The binder, a nanobody, covered a largely helical surface of an Hpt domain-containing protein from Pseudodesulfovibrio indicus, where hydrophobic side chains lay among acidic and small polar ones. All structures and binding effects described here were computed, and none was measured in the laboratory.

Target sequence: MPRIPVTVDPELEPIMARYLDLRRQELIALKAALDKEDYDSVIEFGHTLKGNGSSYGFPRLSELGRELEGAGAARDRDAAIELAGEVGYFLDNVDITFG

Starting nanobody: QVQLQESGGGLVQAGGSLRLSCAASGSIVEEPFTGWYRQAPGKQRELVAHSDRWVTVFYADSVKGRFTISRDNAKNTVYLQMNSLKPEDTAVYYCNAKYDFFHSNRAYYWGQGTQVTVSS

Predicted structure:
Amino acid sequence: MPRIPVTVDPELEPIMARYLDLRRQELIALKAALDKEDYDSVIEFGHTLKGNGSSYGFPRLSELGRELEGAGAARDRDAAIELAGEVGYFLDNVDITFG
Amino acid sequence: QVQLQESGGGLVQAGGSLRLSCAASGSIVEEPFTGWYRQAPGKQRELVAHSDRWVTVFYADSVKGRFTISRDNAKNTVYLQMNSLKPEDTAVYYCNAKYDFFHSNRAYYWGQGTQVTVSS
């Protein structure tokens, strides 16, 4: 049962599925990067998510991106793993209404 | 304020090519979300191609491999290269630009449309 209701601009409806699918693919790559302690990739993921989340109506994703960028810069693996989990939780539980 | 002007439509035989242009003018402060839409007689308007920096490109299945969207930022112009045209591609083509998407004063612009007619 979805637990995160979000209202998004209807003009985004045709491309929303593509946007979310790309974020899920990027999350898989992020988890692999964390296994390898590749913090440059963690910083890049965080920076990109910070920039695009609000553009698509998801300020929570932008907040998580900012925090991931910071965790990557600090090389804080435990924080980055927790934040990656929160991104996954959001992507799995967001319930979008176009309106 | 932004104005969009399409050009490049016309009559072409099946298998031919056309390049549509969508020139933006006015107070342009950022790279927009841009798209090409089409509407055939008796049908609803459909998205054909979309580009922004977060979703690199998207193409409708019916045009994938034949159409290419591109952008010249210096000219604030978006193009749609249409190759291997089919009679089913006959439609009025519209460009769309979405600016200032993060703000409450979102600005969405549509061009007037350009007719593409593909004869068999």

Residues were numbered sequentially along each chain, without an antibody numbering scheme, and belong to the binder unless marked as the target's. At the outset, CDR2 lay against target I15, Y19 and the stretch from T48 to Y56, while CDR3 reached target D9, E11 and L12. Each mutant was built on and compared with the template, the best design up to that point.

## Position 33

F33L gave a predicted gain and became the template. In CDR1, phenylalanine had rested against target L12 and Y56, whereas leucine met target S55 and Y56. The smaller side chain may have let the binder settle differently: the pose shifted, and hydrogen bonds formed from H50 to target Y56 and from R106 to the backbone of target S54.

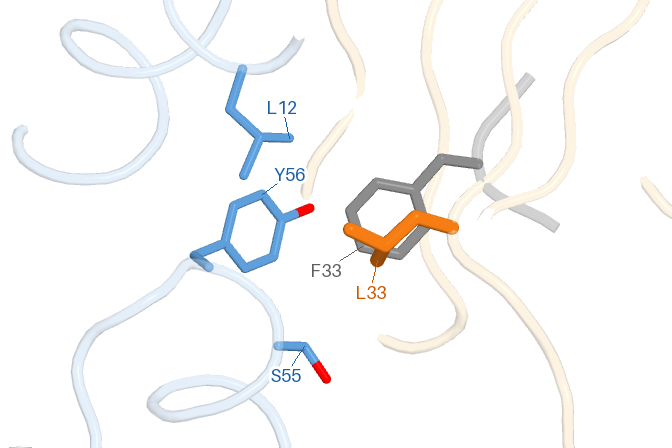
F33L beside target L12, S55 and Y56, with the old side chain gray, the new one orange and target residues blue. Each close-up shows one of several predicted models, with close polar atoms joined by dashes; some don't hold up in repeat predictions, and the text doesn't count them.

## Positions 50, 55 and 96

H50Q/V55N/N96L came out behind in the prediction and was discarded. H50 in CDR2 had contacted target I15 and hydrogen-bonded to target Y56, but glutamine only grazed the surface, and the pose moved. The other two positions had hardly touched the target, making the lost histidine the likeliest cause.

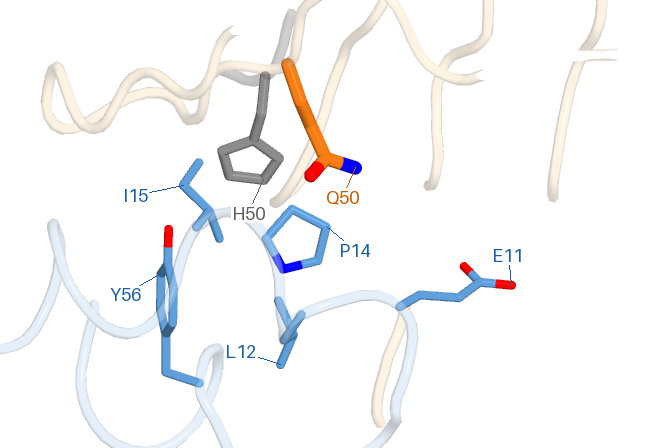
H50Q with target E11, L12, P14, I15 and Y56.

## Positions 53 and 98

R53S/K98L outperformed the template in silico and replaced it. Position 53 made no lasting contact in either form. In CDR3, K98 had only brushed target E11 and L12, while leucine packed against L12, a plausible hydrophobic match. R106 also regained a salt bridge to target D9. Neither swap was tested alone.

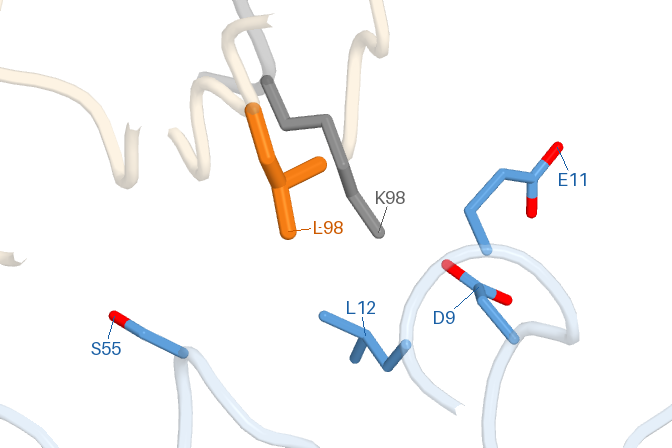
K98L with target D9, E11, L12 and S55.

## Position 52

D52A produced a large predicted loss and was dropped. The CDR2 aspartate had lain against target Y56 and hydrogen-bonded to it; with alanine, no reliable pose emerged. A carboxylate can accept a bond from the tyrosine hydroxyl and a methyl group cannot, which suggested that this pairing anchored the loop.

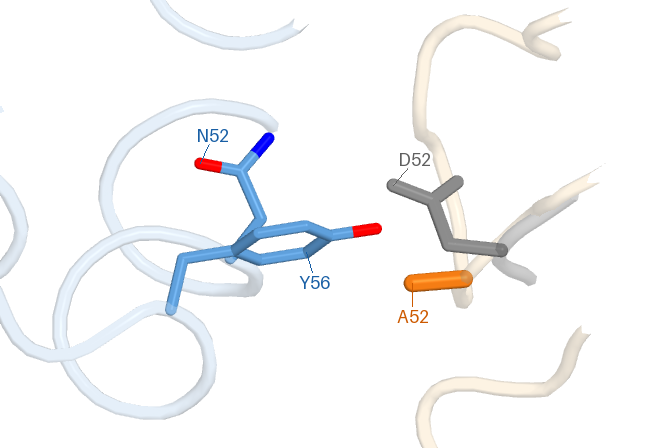
D52A near target N52 and Y56.

## Positions 56 and 98

T56G/L98N underperformed in silico, leaving the template unchanged. Glycine gave up the hydrogen bond from T56 in CDR2 to target R23. Asparagine exchanged leucine's contact with target L12 for a bond to the backbone of target S55. The pose shifted, and the new polar contacts apparently failed to offset what was lost.

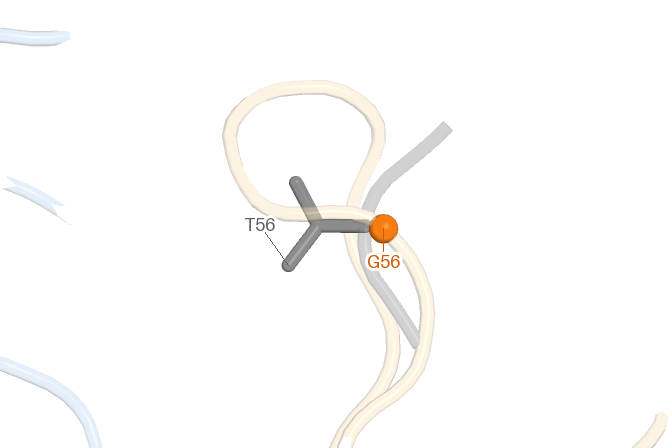
T56G, with the old binder laid onto the new pose and no target residue close enough to be drawn.

## Positions 100 and 108

The CDR3 pair D100R/Y108A came out behind in the prediction and was set aside. Arginine merely skimmed target S54 and S55, where aspartate had made no stable contact. Alanine still touched target E11, as tyrosine had, but R106 lost its salt bridge to target D9, which may explain the decline.

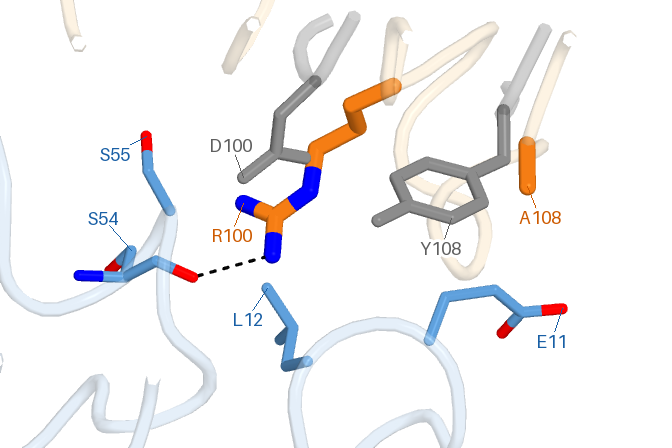
Y108A and D100R with target E11, L12, S54 and S55.

## Positions 106 and 108

R106L/Y108N brought a large predicted loss and was not kept. R106 had bridged target D9 and the backbone of target S54 and S55, while Y108 had leaned on target E11. Leucine could offer neither charge nor side-chain hydrogen bonds, and asparagine lacked the ring. The mutant could not be docked with confidence.

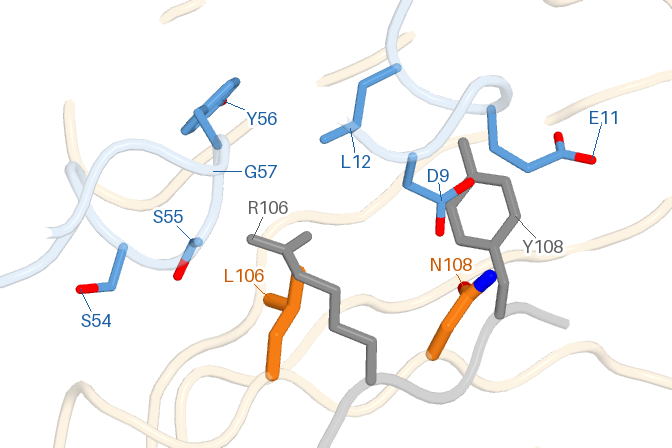
R106L and Y108N with target D9, E11, L12 and S54 to G57.

## Positions 56, 103 and 108

T56F/H103P/Y108W came out ahead in the prediction and was carried forward. Phenylalanine traded threonine's bond to target R23 for a broad, largely hydrophobic seat among target I15, R18, Y19, L22 and Y56. Tryptophan extended tyrosine's packing on target E11 to target D9 and L12, and hydrogen-bonded to both acidic residues. Position 103 stayed clear of the target. Both rings probably helped by covering more surface, though their shares could not be separated.

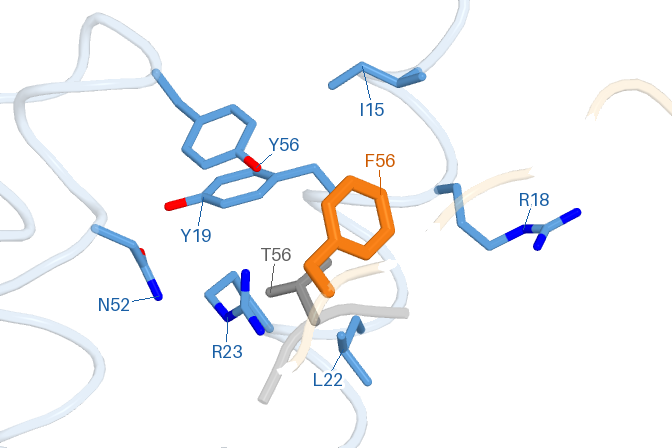
T56F with target I15, R18, Y19, L22, R23, N52 and Y56.

## Positions 32 and 58

A predicted gain followed P32N/F58L, which became the template. Position 32 in CDR1 made no persistent contact before or after, and leucine in CDR2 met target I15 and R18 just as phenylalanine had. Framework W110 came to rest on target E11, while W108 lost its hydrogen bond there. These contacts did not clearly explain the gain.

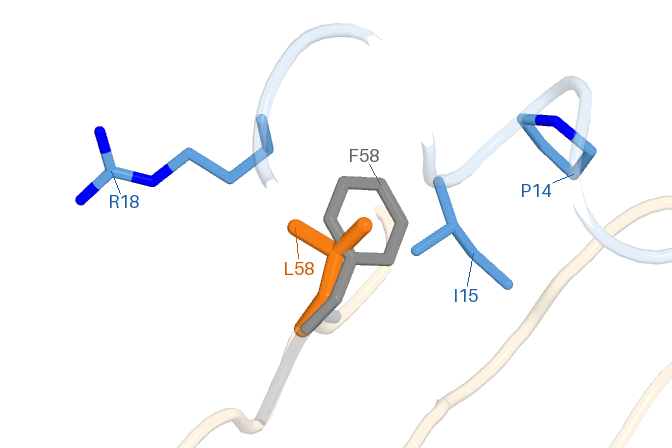
F58L beside target P14, I15 and R18.

## Position 106

R106I underperformed by a wide margin in silico and was rejected. Isoleucine made no sustained contact, forfeiting the salt bridge to target D9 and the bonds to the backbone of target S54 and S55. This lone swap suggested that the site called for arginine's reach, charge and hydrogen-bond donors, consistent with the earlier leucine mutant.

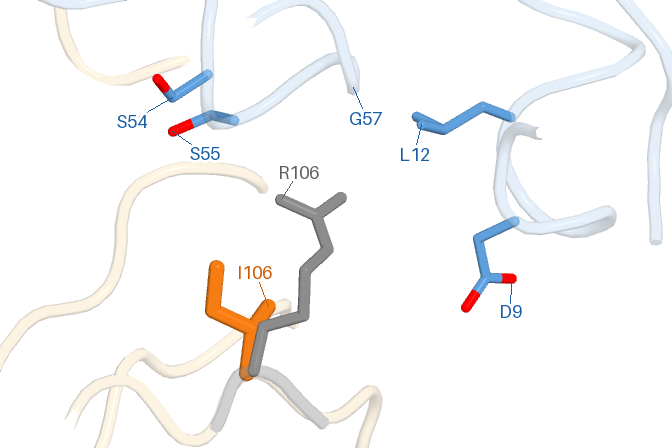
R106I with target D9, L12, S54, S55 and G57.

## Positions 33 and 58

L33Y/L58Q fell far behind in the prediction and was abandoned. The leucines had packed against target S55 and Y56, and target I15 and R18, respectively; the mutant yielded no dependable pose. Tyrosine may have crowded a site where leucine had already bettered phenylalanine, or glutamine may have been too polar for target I15.

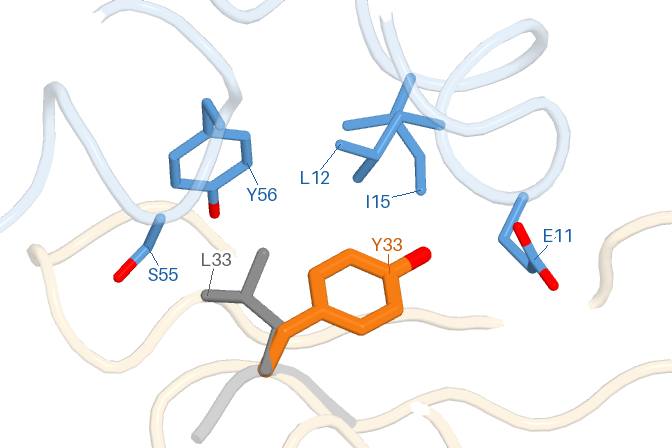
L33Y, laid onto the earlier design's pose, with target E11, L12, I15, S55 and Y56.

## Positions 52 and 108

D52V/W108N led to a large predicted loss, so the template stood. Valine, like alanine earlier, could not hydrogen-bond to target Y56, and asparagine lacked the ring that had covered target D9, E11 and L12. No trustworthy pose was found. Given D52A, losing the aspartate may have been sufficient.

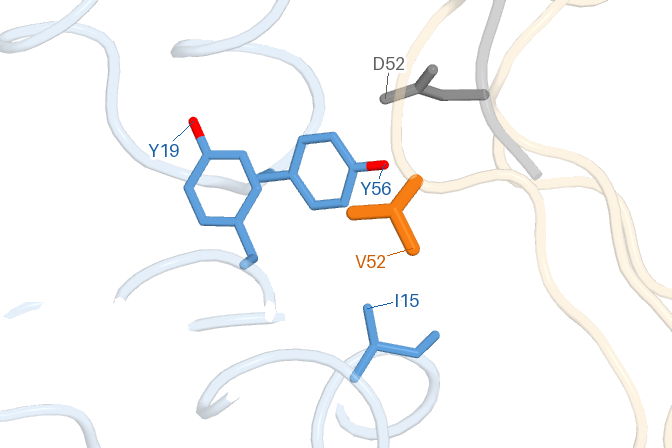
D52V, laid onto the earlier design's pose, with target I15, Y19 and Y56.

## Positions 55 and 105

V55G/N105V outperformed the template in silico and succeeded it. Neither position, in CDR2 and CDR3 respectively, held a contact before or after, but neighbouring W54 gained one with target T48. Glycine may have freed the loop to seat that ring, although the contacts left the cause uncertain.

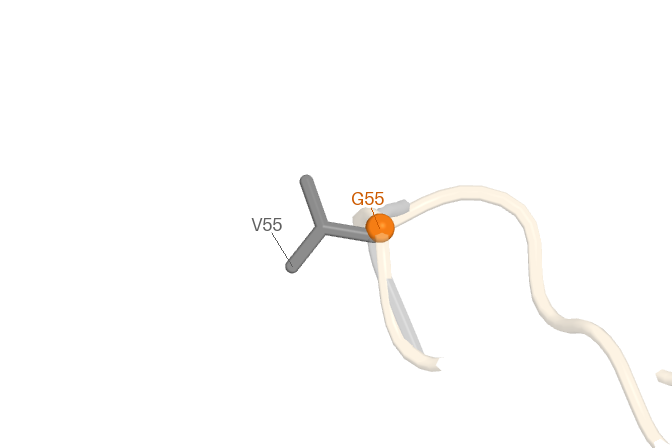
V55G, with no target residue close enough to be drawn.

## Positions 50 and 58

H50N/L58I showed a predicted loss and was not retained. Asparagine kept histidine's contact with target I15 but lost both packing and hydrogen bonding with target Y56. Isoleucine held target R18 but not I15, and framework Y37 lost its bond to the backbone of target E11. Both swaps may have fitted less closely.

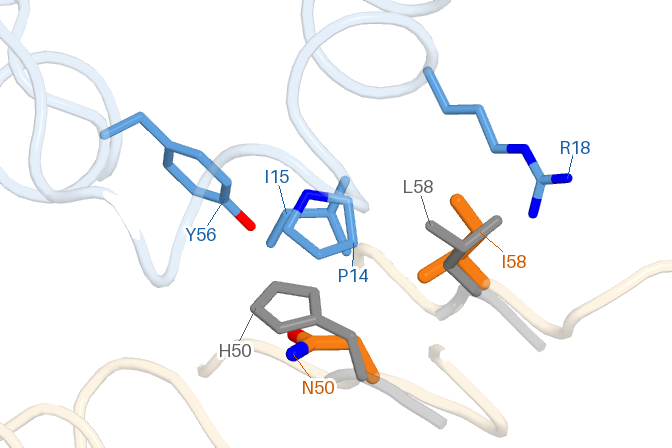
L58I and H50N with target P14, I15, R18 and Y56.

## Positions 50 and 56

H50G/F56T came out far behind in the prediction and was discarded. Glycine surrendered histidine's hold on target I15 and Y56, and threonine reached only target L22 from phenylalanine's broad patch. Removing both rings probably left this hydrophobic surface poorly covered, despite a new bond from N32 to target S55.

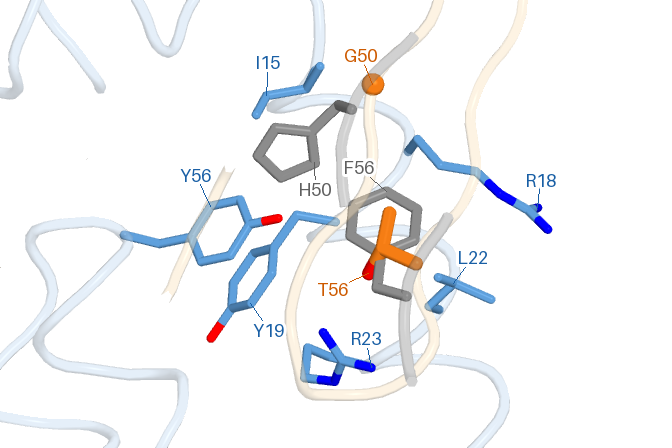
F56T and H50G with target I15, R18, Y19, L22, R23 and Y56.

## Positions 56 and 96

F56W/N96H underperformed heavily in silico and was dropped. Tryptophan met the same target residues as phenylalanine, and histidine in CDR3 pressed on target E11, which asparagine had only grazed. However, Y37 lost its bond to that residue's backbone, H50 its packing on target Y56, and W54 its contact with target T48. Extra bulk at either position may have displaced them.

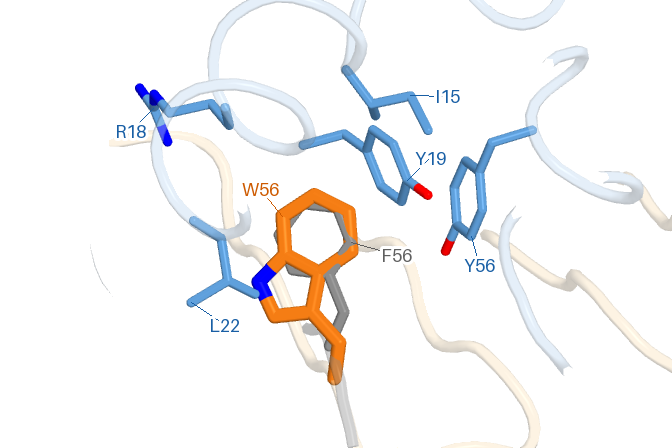
F56W with target I15, R18, Y19, L22 and Y56.

## The final design

The best design overall was the V55G/N105V mutant, which also carried F33L, R53S/K98L, T56F/H103P/Y108W and P32N/F58L. It came out far ahead of the starting nanobody in the prediction, with a confidently modelled interface.

Final sequence: QVQLQESGGGLVQAGGSLRLSCAASGSIVEENLTGWYRQAPGKQRELVAHSDSWGFVLYADSVKGRFTISRDNAKNTVYLQMNSLKPEDTAVYYCNALYDFFPSVRAWYWGQGTQVTVSS

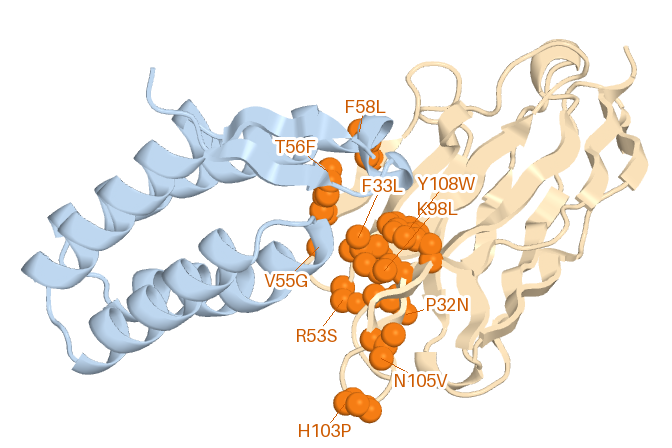
The final complex, with the target pale blue, the binder pale orange and side chains that differ from the start as orange spheres.

The predictions favored two polar anchors, each supported by a single swap: aspartate at 52, bonded to target Y56, and arginine at 106, linking target D9 to the backbone of target S54 and S55. They also favored leucine over phenylalanine at 33. Evidence from combined swaps pointed to histidine at 50 beside target Y56, phenylalanine at 56 and leucine at 58 over the patch around target I15, a hydrophobic side chain at 98, and a large aromatic at 108 against target D9, E11 and L12. W54, never varied, covered target T48, G51, N52 and S55.

The predictions disfavored nonpolar replacements for either anchor, and mutants that replaced H50 or removed the ring at 108. Added bulk at 33, or beyond phenylalanine at 56, also appeared best avoided, though each was tested only alongside another swap.